# Editing a minibinder against an N-terminal Ras-GEF domain-containing protein

The target was an N-terminal Ras-GEF domain-containing protein from Panheteroptera.

Target sequence, possibly a single domain: MLQAVVYREGNLVSGRLEALIQHMVPTNDYYPDRAFLFAFLLTSRLFVKPHDLLGQICNESSAKEKMEGPSQPLIRLIGEWSETFPYDFRDERVMSHVREVAESCVGLEEDTRGEVSLVLQSLLEKLTSLERYEAYIHSVRAHATASLGSLSQVSL

Starting binder sequence: MSFLSDVKELAIPFLIFELRERYGDDEDEEELIREVIERLEKFADDPTIRLAIRFLRERLRRRR

This is the structural model for those sequences.
């Protein structure tokens, strides 16, 4: 279950973090279990930024597969990440990795392209929903500010 | 459905275990949970993370 733990001042989790990141890297023979995936995505942000983590996972996955383009397990991982922590994908540096994955899929098999398309569609729907939520909150704040502004126009 | 169970049963014990490995066994669970909450607050606009923080606060309240 746990691998050997490496301890270092200020970088204790980084030693263990790098080993744990390897357990996030999917291959055709390995996919992280759901509980680990969730726990690691929640906890790792305390020590590494989501965009750095996704970048490392993508690089490691490409190196291991020796395939043209991203593997199906990597696409699945991105999909599950976006379902669980969609706010991470508002960061343009995260989305840069997603776009690279999507662009590399043009020449892949239909099944893989279909899965990428579904993941991208789901992600776009979530980001649109988040954007609508933020617009709503902004509208509420704007109405409150306009009301305060009207009150401030009253002669005191 | 199983999301709340996954947070309680898997993710929070995993977080506490990782923090004990970093800070040592001298810290009690209550202090470690407070540290996790404080660090997660930076991401609190995410509804998943707000839920995790709420669950961690509930765990602290029940331990008192």

All structures and binding effects described here were computed, and confirming them would take experiments.

## Helix 1 and the region facing target Tyr87

The first candidate changed binder Leu10 to Tyr and Thr48 to Val. Leu10, in helix 1, had touched target Ala35, while Thr48, in helix 3, had met target Phe85 and hydrogen-bonded to the Thr84 backbone. The edits were expected to lower affinity, so the starting design remained the parent, the best design so far and the basis for further edits. No reliable pose emerged. Tyrosine's bulk or the loss of threonine's hydroxyl may have been responsible.

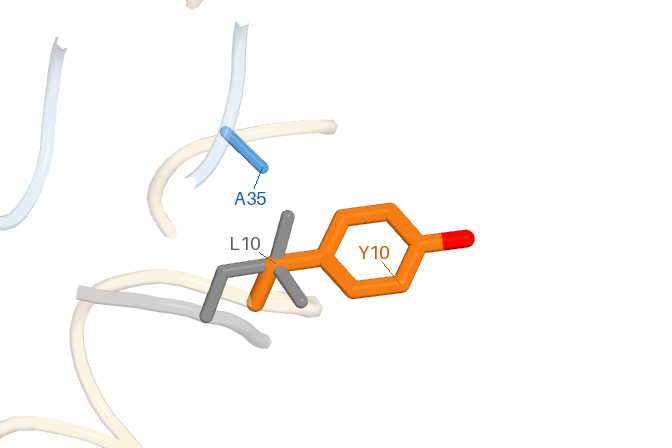
Leu10 to Tyr overlaid on the parent's pose near target Ala35, with the old side chain gray, the new one orange and the target blue. Only one of the repeated predictions is pictured each time, with dashes for its possible hydrogen bonds; only those that persist from model to model count as bonds in the text.

Next came binder Arg22 to Met and Asp46 to Phe. Arg22, in helix 1, had rested on target Phe47, and the loop residue Asp46 on target Tyr87, close to the similarly charged Asp88. With these edits, the binder likely ranked below the parent. Its placement was uncertain, and any relief of charge repulsion was apparently outweighed.

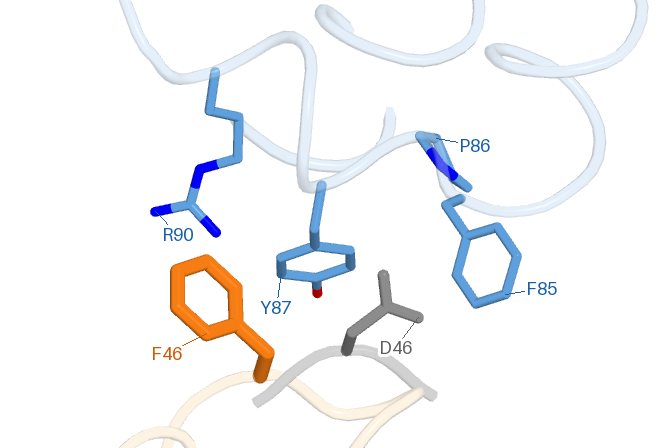
Asp46 to Phe overlaid on the parent's pose near target Phe85, Tyr87 and Arg90.

Binder Arg22 to Tyr, Asp46 to Met and Thr48 to Gln replaced residues lying against target Phe47, Tyr87 and Phe85, respectively. This candidate's predicted hold on the target was weaker. It lacked a dependable pose, although the longer glutamine might have been unable to reproduce threonine's hydrogen bond.

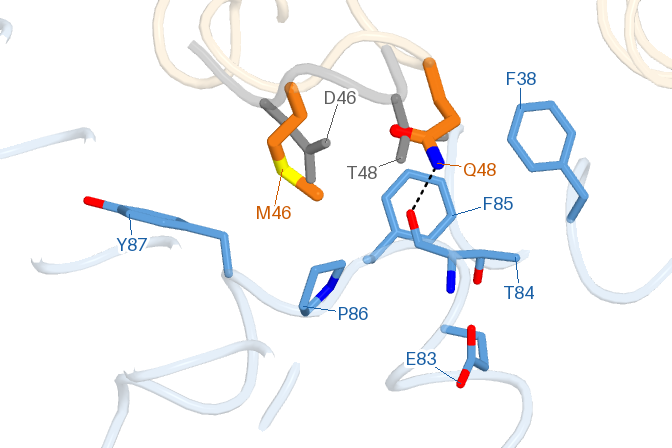
Thr48 to Gln and Asp46 to Met, with target Thr84, Phe85 and Tyr87.

In binder helix 3, Pro47 to Glu was paired with Ile49 to Met. The proline had contacted target Tyr87, and the isoleucine target Arg45 and Phe85. The pair was expected to reduce affinity. The complex was poorly defined, perhaps because flexible side chains had replaced more rigid ones at the start of the helix.

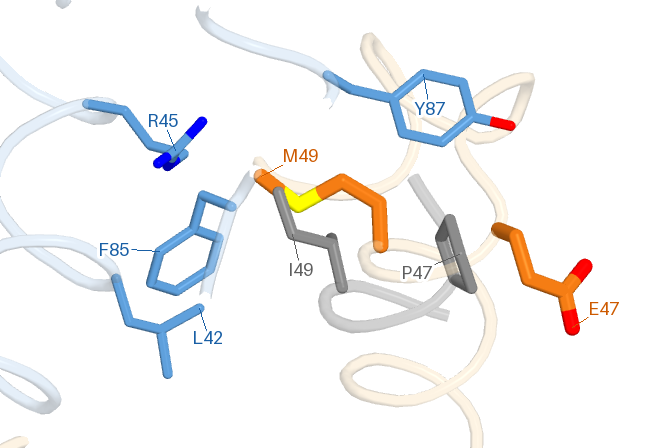
Ile49 to Met and Pro47 to Glu overlaid on the parent's pose near target Arg45, Phe85 and Tyr87.

Another candidate combined binder Leu15 to Thr, Leu40 to Thr and Asp46 to Trp. Both leucines had lain against target Leu46, with Leu15 also reaching target Thr43, and the aspartate had met target Tyr87. It likely ranked beneath the parent as a binder. No binding mode could be assigned, but making both leucines smaller and more polar may have stripped too much cover from target Leu46.

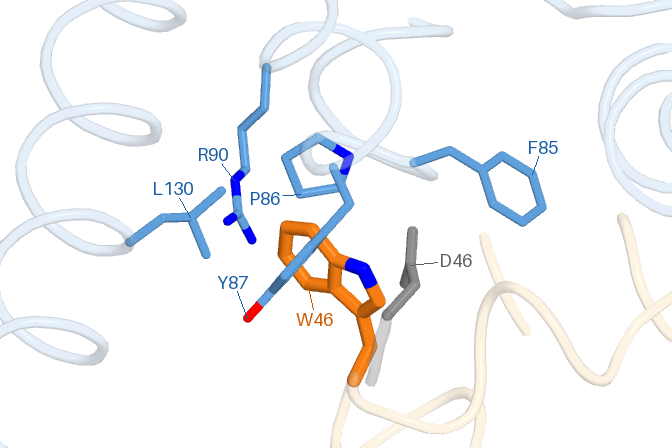
Asp46 to Trp overlaid on the parent's pose near target Phe85, Tyr87 and Arg90.

Binder Asp46 to Trp was also tried with Ile49 to Val, altering the loop's contact with target Tyr87 and helix 3's contacts with target Arg45 and Phe85. The modelled hold was weaker. Without a trustworthy pose, the effects of the large indole and the shortened side chain could not be separated.

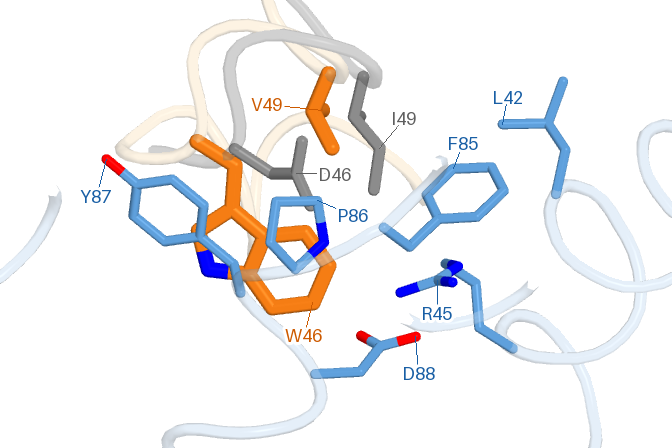
Asp46 to Trp and Ile49 to Val overlaid on the parent's pose near target Arg45, Phe85 and Tyr87.

## The rim and the hydrophobic center

Binder Ser2 to Gln and Glu21 to Phe involved peripheral residues: Ser2 had made no lasting contact, and Glu21 had only grazed target Arg16. The edits were expected to lower affinity. The binder could not be placed reliably, and the sparse original contacts did not explain why.

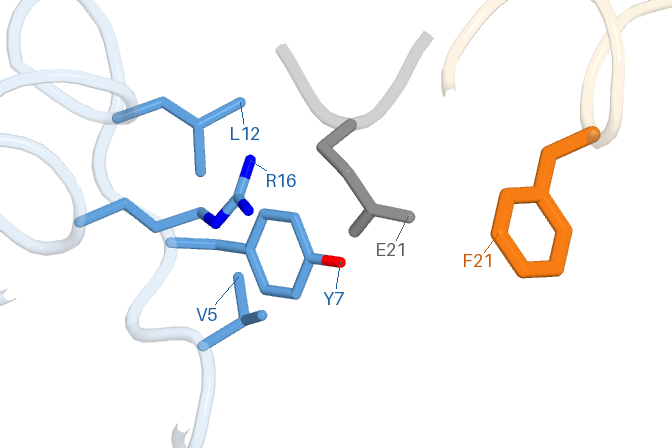
Glu21 to Phe overlaid on the parent's pose near target Tyr7, Leu12 and Arg16.

Binder Phe17 to Asp and Glu18 to Trp, at positions that had brushed target Arg16, were joined by Asp46 to Met beside target Tyr87. With these edits, the binder likely fell below the parent. No convincing pose was found, so there was no evidence that the new aspartate paired with the arginine.

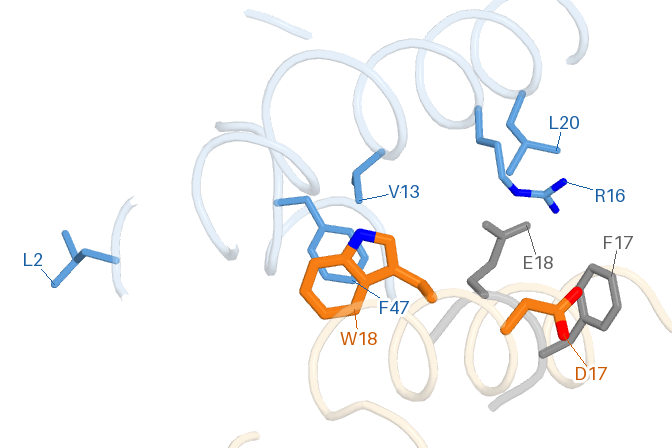
Glu18 to Trp and Phe17 to Asp, with target Val13, Arg16 and Phe47.

Binder Phe3 to Leu removed a ring lying on target Phe38, while Ile49 to Phe introduced one where isoleucine had met target Arg45 and Phe85. The computed hold on the target was weaker. The pose was unresolved, leaving lost aromatic packing and crowding at helix 3 as possible causes.

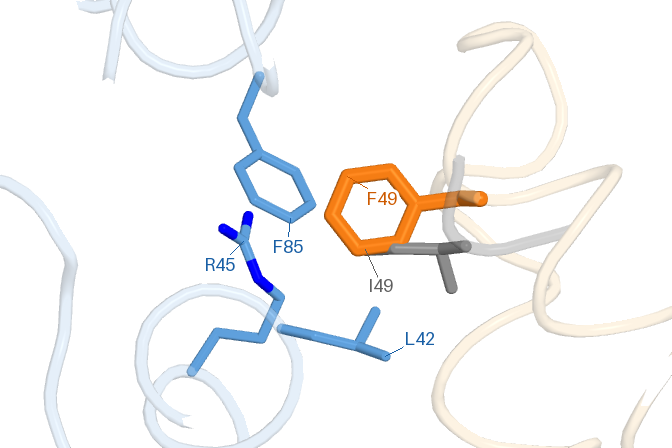
Ile49 to Phe, with target Leu42, Arg45 and Phe85.

The next candidate carried binder Phe14 to Leu in helix 1, with Val36 to Ala and Phe43 to Tyr in helix 2. Phe14 had touched target Ala39 and Thr43, Val36 had lacked a steady partner, and Phe43 had met target Arg45. The edits were expected to raise affinity, and this candidate became the parent. In a shifted pose, Leu14 kept those contacts, Ala36 grazed target Leu46, Tyr43 added target Pro50, and binder Ala11 reached target Leu42. Better seating may have explained the gain, which could not be assigned to any one edit.

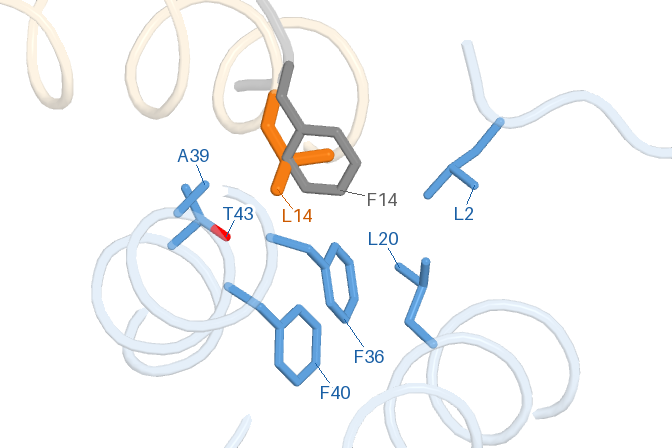
Phe14 to Leu, with target Phe36, Ala39, Phe40 and Thr43.

On this parent, binder Arg22 to Glu and Asp46 to Tyr replaced the residues against target Phe47 and Tyr87. The binder likely ranked far below the parent. It had no well-defined pose. Glutamate may have covered the phenyl ring less well than arginine, or the loop may have depended on aspartate for its shape.

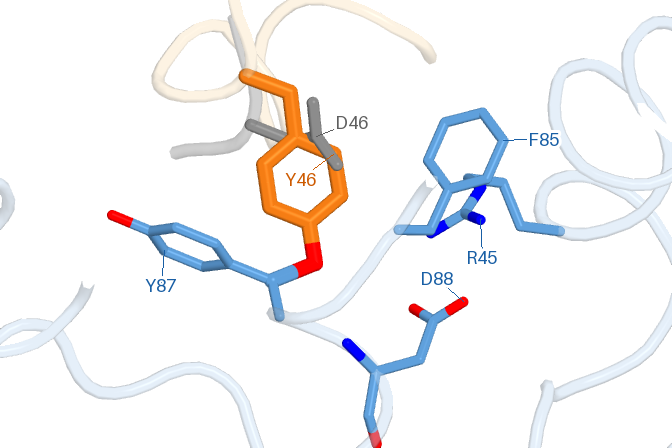
Asp46 to Tyr, with target Arg45, Phe85, Tyr87 and Asp88.

Binder Lys8 to Phe and Pro13 to Arg changed helix 1 residues that had made no consistent target contact. The predicted hold was far stronger, and both edits were carried forward. Phe8 settled on target Leu42, while Arg13 found no steady partner. The pose shifted: binder Phe3 and Val7 gained target Ala35, and binder Leu4 gained target Phe38, whereas binder Asp6, Leu10 and Leu14 lost target Phe38, Ala35 and Thr43, respectively. Added hydrophobic packing and removal of a helix-disrupting proline could both have helped.

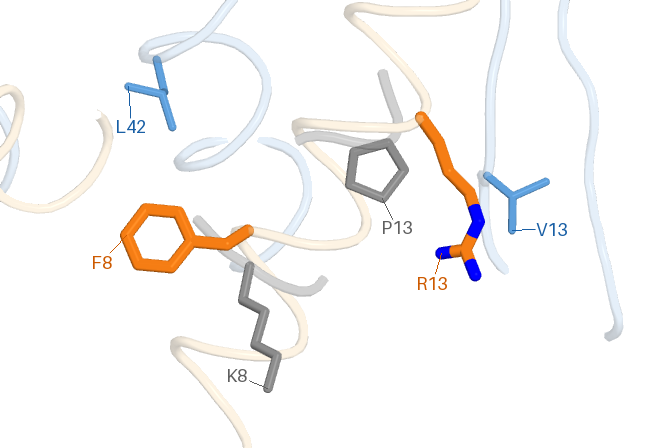
Lys8 to Phe and Pro13 to Arg near target Val13 and Leu42, with the old binder overlaid on the new pose.

## Helix 1 along target Phe36, Arg16 and Phe47

Binder Leu14 to Met, Phe17 to Met and Arg22 to Glu came next. Leu14 had contacted target Phe36, Ala39 and Phe40, while the other two had rested on target Arg16 and Phe47, respectively. The edits were expected to lower affinity. Both methionines preserved their positions' contacts and binder Glu18 reached target Arg16, but Glu22 only skimmed target Phe47. That loss was a plausible cause, though it was not isolated.

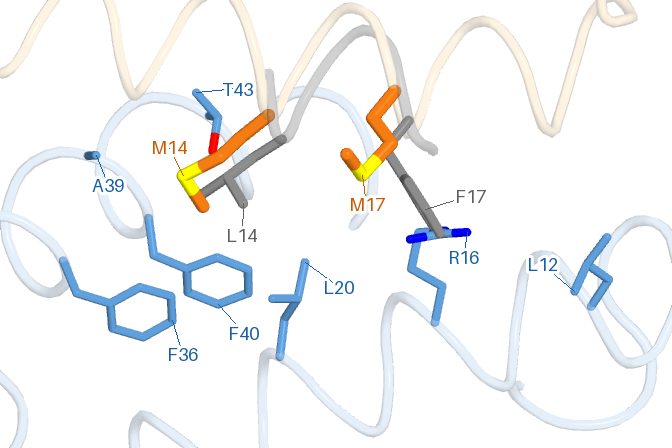
Leu14 to Met and Phe17 to Met, with target Arg16, Phe36, Ala39 and Phe40.

Binder Leu14 to Phe restored the original ring at the position facing target Phe36, Ala39 and Phe40, and came with Ile49 to Leu beside target Arg45 and Phe85. This binder likely ranked alongside the parent, which was retained. Phe14 additionally reached target Val13, Ser14 and Leu20, Leu49 kept isoleucine's partners, and binder Arg13 approached the positive charge of target Arg8. Position 14 seemed to accept either hydrophobic residue, although opposing effects may have cancelled.

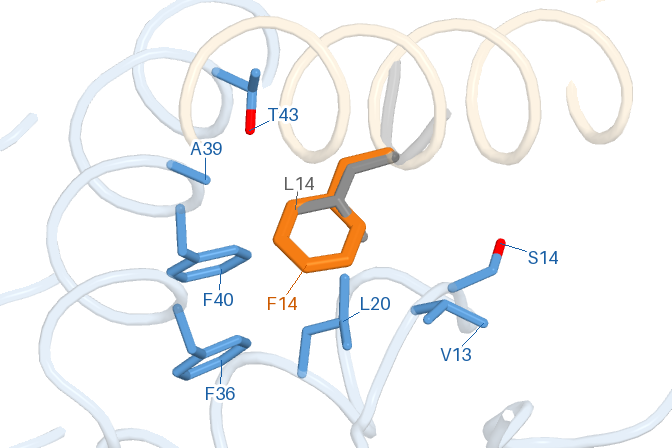
Leu14 to Phe, with target Val13, Ser14, Leu20, Phe36 and Phe40.

Binder Leu10 to Ala shortened a side chain touching target Phe36 and Ala39, and Phe17 to Gly removed one lying on target Arg16. The modelled hold was weaker. Ala10 scarcely reached target Ala39, and Gly17 scarcely reached target Arg16. Lost packing, and perhaps a helix loosened by glycine, appeared to outweigh a new salt bridge between binder Glu18 and that arginine.

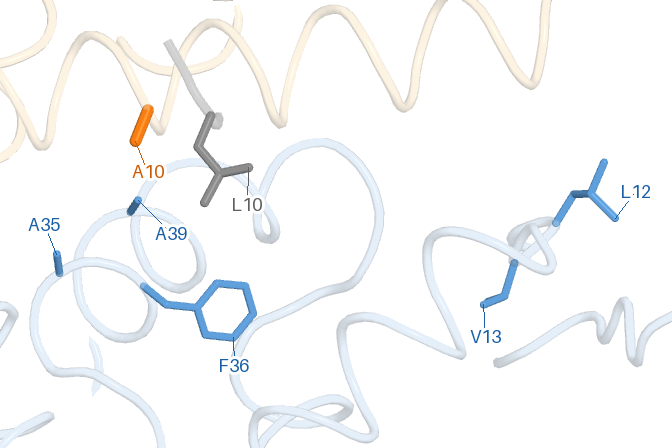
Leu10 to Ala, with target Val13, Phe36 and Ala39.

Binder Leu15 to Thr was then paired with Glu21 to Gln. Leu15 had contacted target Leu46 and Phe47, and Glu21 had brushed target Arg16. The pair was expected to increase affinity and entered the parent. Thr15 retained target Leu46, and Gln21 lay against target Arg16. Binder Phe3 gained target Phe38, the binder's Ala11 backbone hydrogen-bonded to target Thr43, and binder Leu14 traded target Ala39 for Thr43, although binder Thr48 lost its bond to target Thr84. The smaller threonine may have let helix 1 sit closer. Its earlier appearance, with edits at binder Leu40 and Asp46, had fared differently, suggesting that context mattered.

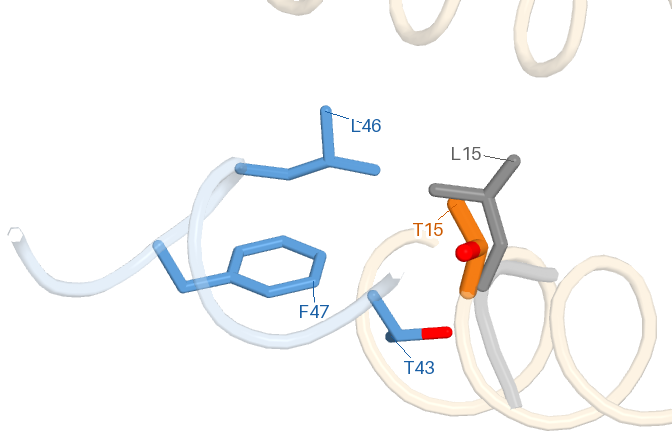
Leu15 to Thr, with target Thr43, Leu46 and Phe47.

## Charged positions in helix 2 and the adjoining loop

Binder Asp45 to Glu lengthened a loop residue touching target Tyr87, while Arg64 to Gln changed a terminal residue with no steady contact. With these edits, the binder likely ranked above the parent, which it replaced. Glu45 kept target Tyr87 and formed a salt bridge with target Arg90, while Gln64 stayed free. Glutamate's longer reach was the likelier explanation, though neither edit was tested alone.

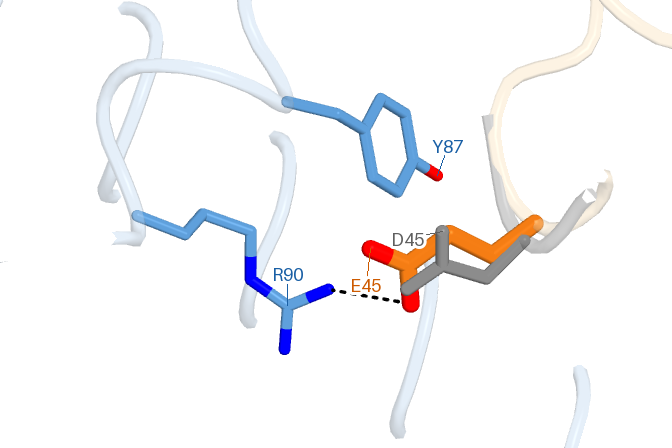
Asp45 to Glu, with target Tyr87 and Arg90.

Binder Leu10 to Glu was combined with Lys42 to Glu. Leu10 had lain against target Val13 and Ala39, and Lys42 had lacked a regular partner. The predicted hold was far weaker. Glu10 disengaged, and binder Phe3, Val7 and Ala11 lost their links to target Arg34, Ala39 and Thr43, respectively. A charge at this hydrophobic site probably unsettled helix 1, despite a salt bridge from Glu42 to target Lys49 and new packing of binder Phe8 against target Phe38.

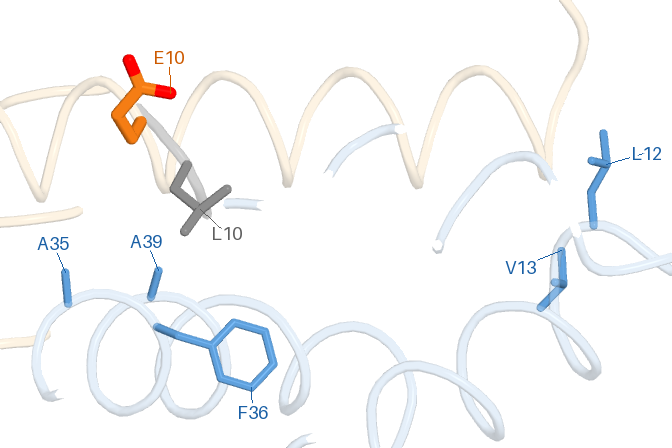
Leu10 to Glu, with target Val13, Phe36 and Ala39.

Binder Arg39 to Val came with Asp46 to Ser. Arg39, in helix 2, had leaned on target Leu46 and hydrogen-bonded to its backbone, while Asp46 had touched target Tyr87. The edits were expected to lower affinity sharply. No reliable pose remained. Valine's side chain could not supply that hydrogen bond, but the altered loop may also have contributed.

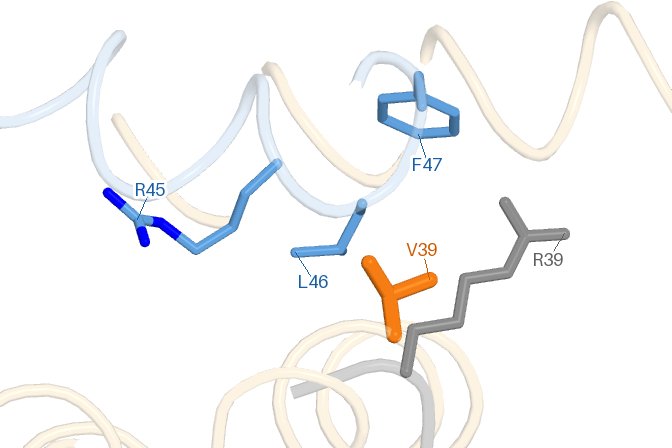
Arg39 to Val overlaid on the parent's pose near target Arg45, Leu46 and Phe47.

## The whole interface

The best design was the candidate that introduced Asp45 to Glu and Arg64 to Gln. It inherited Lys8 to Phe, Pro13 to Arg, Phe14 to Leu, Leu15 to Thr, Glu21 to Gln, Val36 to Ala and Phe43 to Tyr. Its interface was modelled with confidence, and it was predicted to bind far better than the starting design.

Final binder sequence: MSFLSDVFELAIRLTIFELRQRYGDDEDEEELIREAIERLEKYAEDPTIRLAIRFLRERLRRRQ

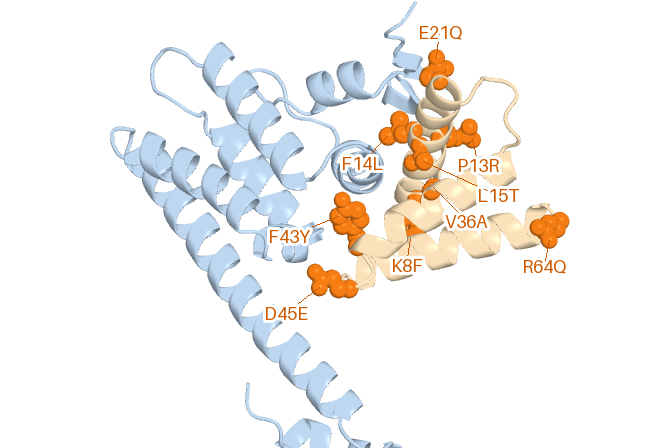
The final complex, with the target pale blue, the binder pale orange and side chains that differ from the start as orange spheres.

The predictions favored a hydrophobic face on helix 1, made of binder Phe3, Leu4, Val7, Phe8, Leu10 and Ala11, over target Ala35, Phe38, Ala39 and Leu42, with Leu or Phe at binder position 14 against target Phe36. Farther along, the preferred binder used Thr15 to hydrogen-bond to target Thr43, placed Phe17, Glu18 and Gln21 around target Arg16, and covered target Phe47 with Leu19 and the long Arg22 side chain. Binder Arg39, Leu40 and Tyr43 supplied packing and hydrogen bonds at target Arg45 and Leu46. Binder Thr48 and Ile49 set branched side chains against target Phe85, and the acidic binder Glu45 reached target Arg90.

The predictions disfavored candidates with a small, charged or aromatic residue at binder position 10, or without arginine at 22 or 39. Every candidate that replaced binder Asp46 or Thr48 also fell behind its parent. Because edits always came in groups, these preferences applied most securely to the combinations tried.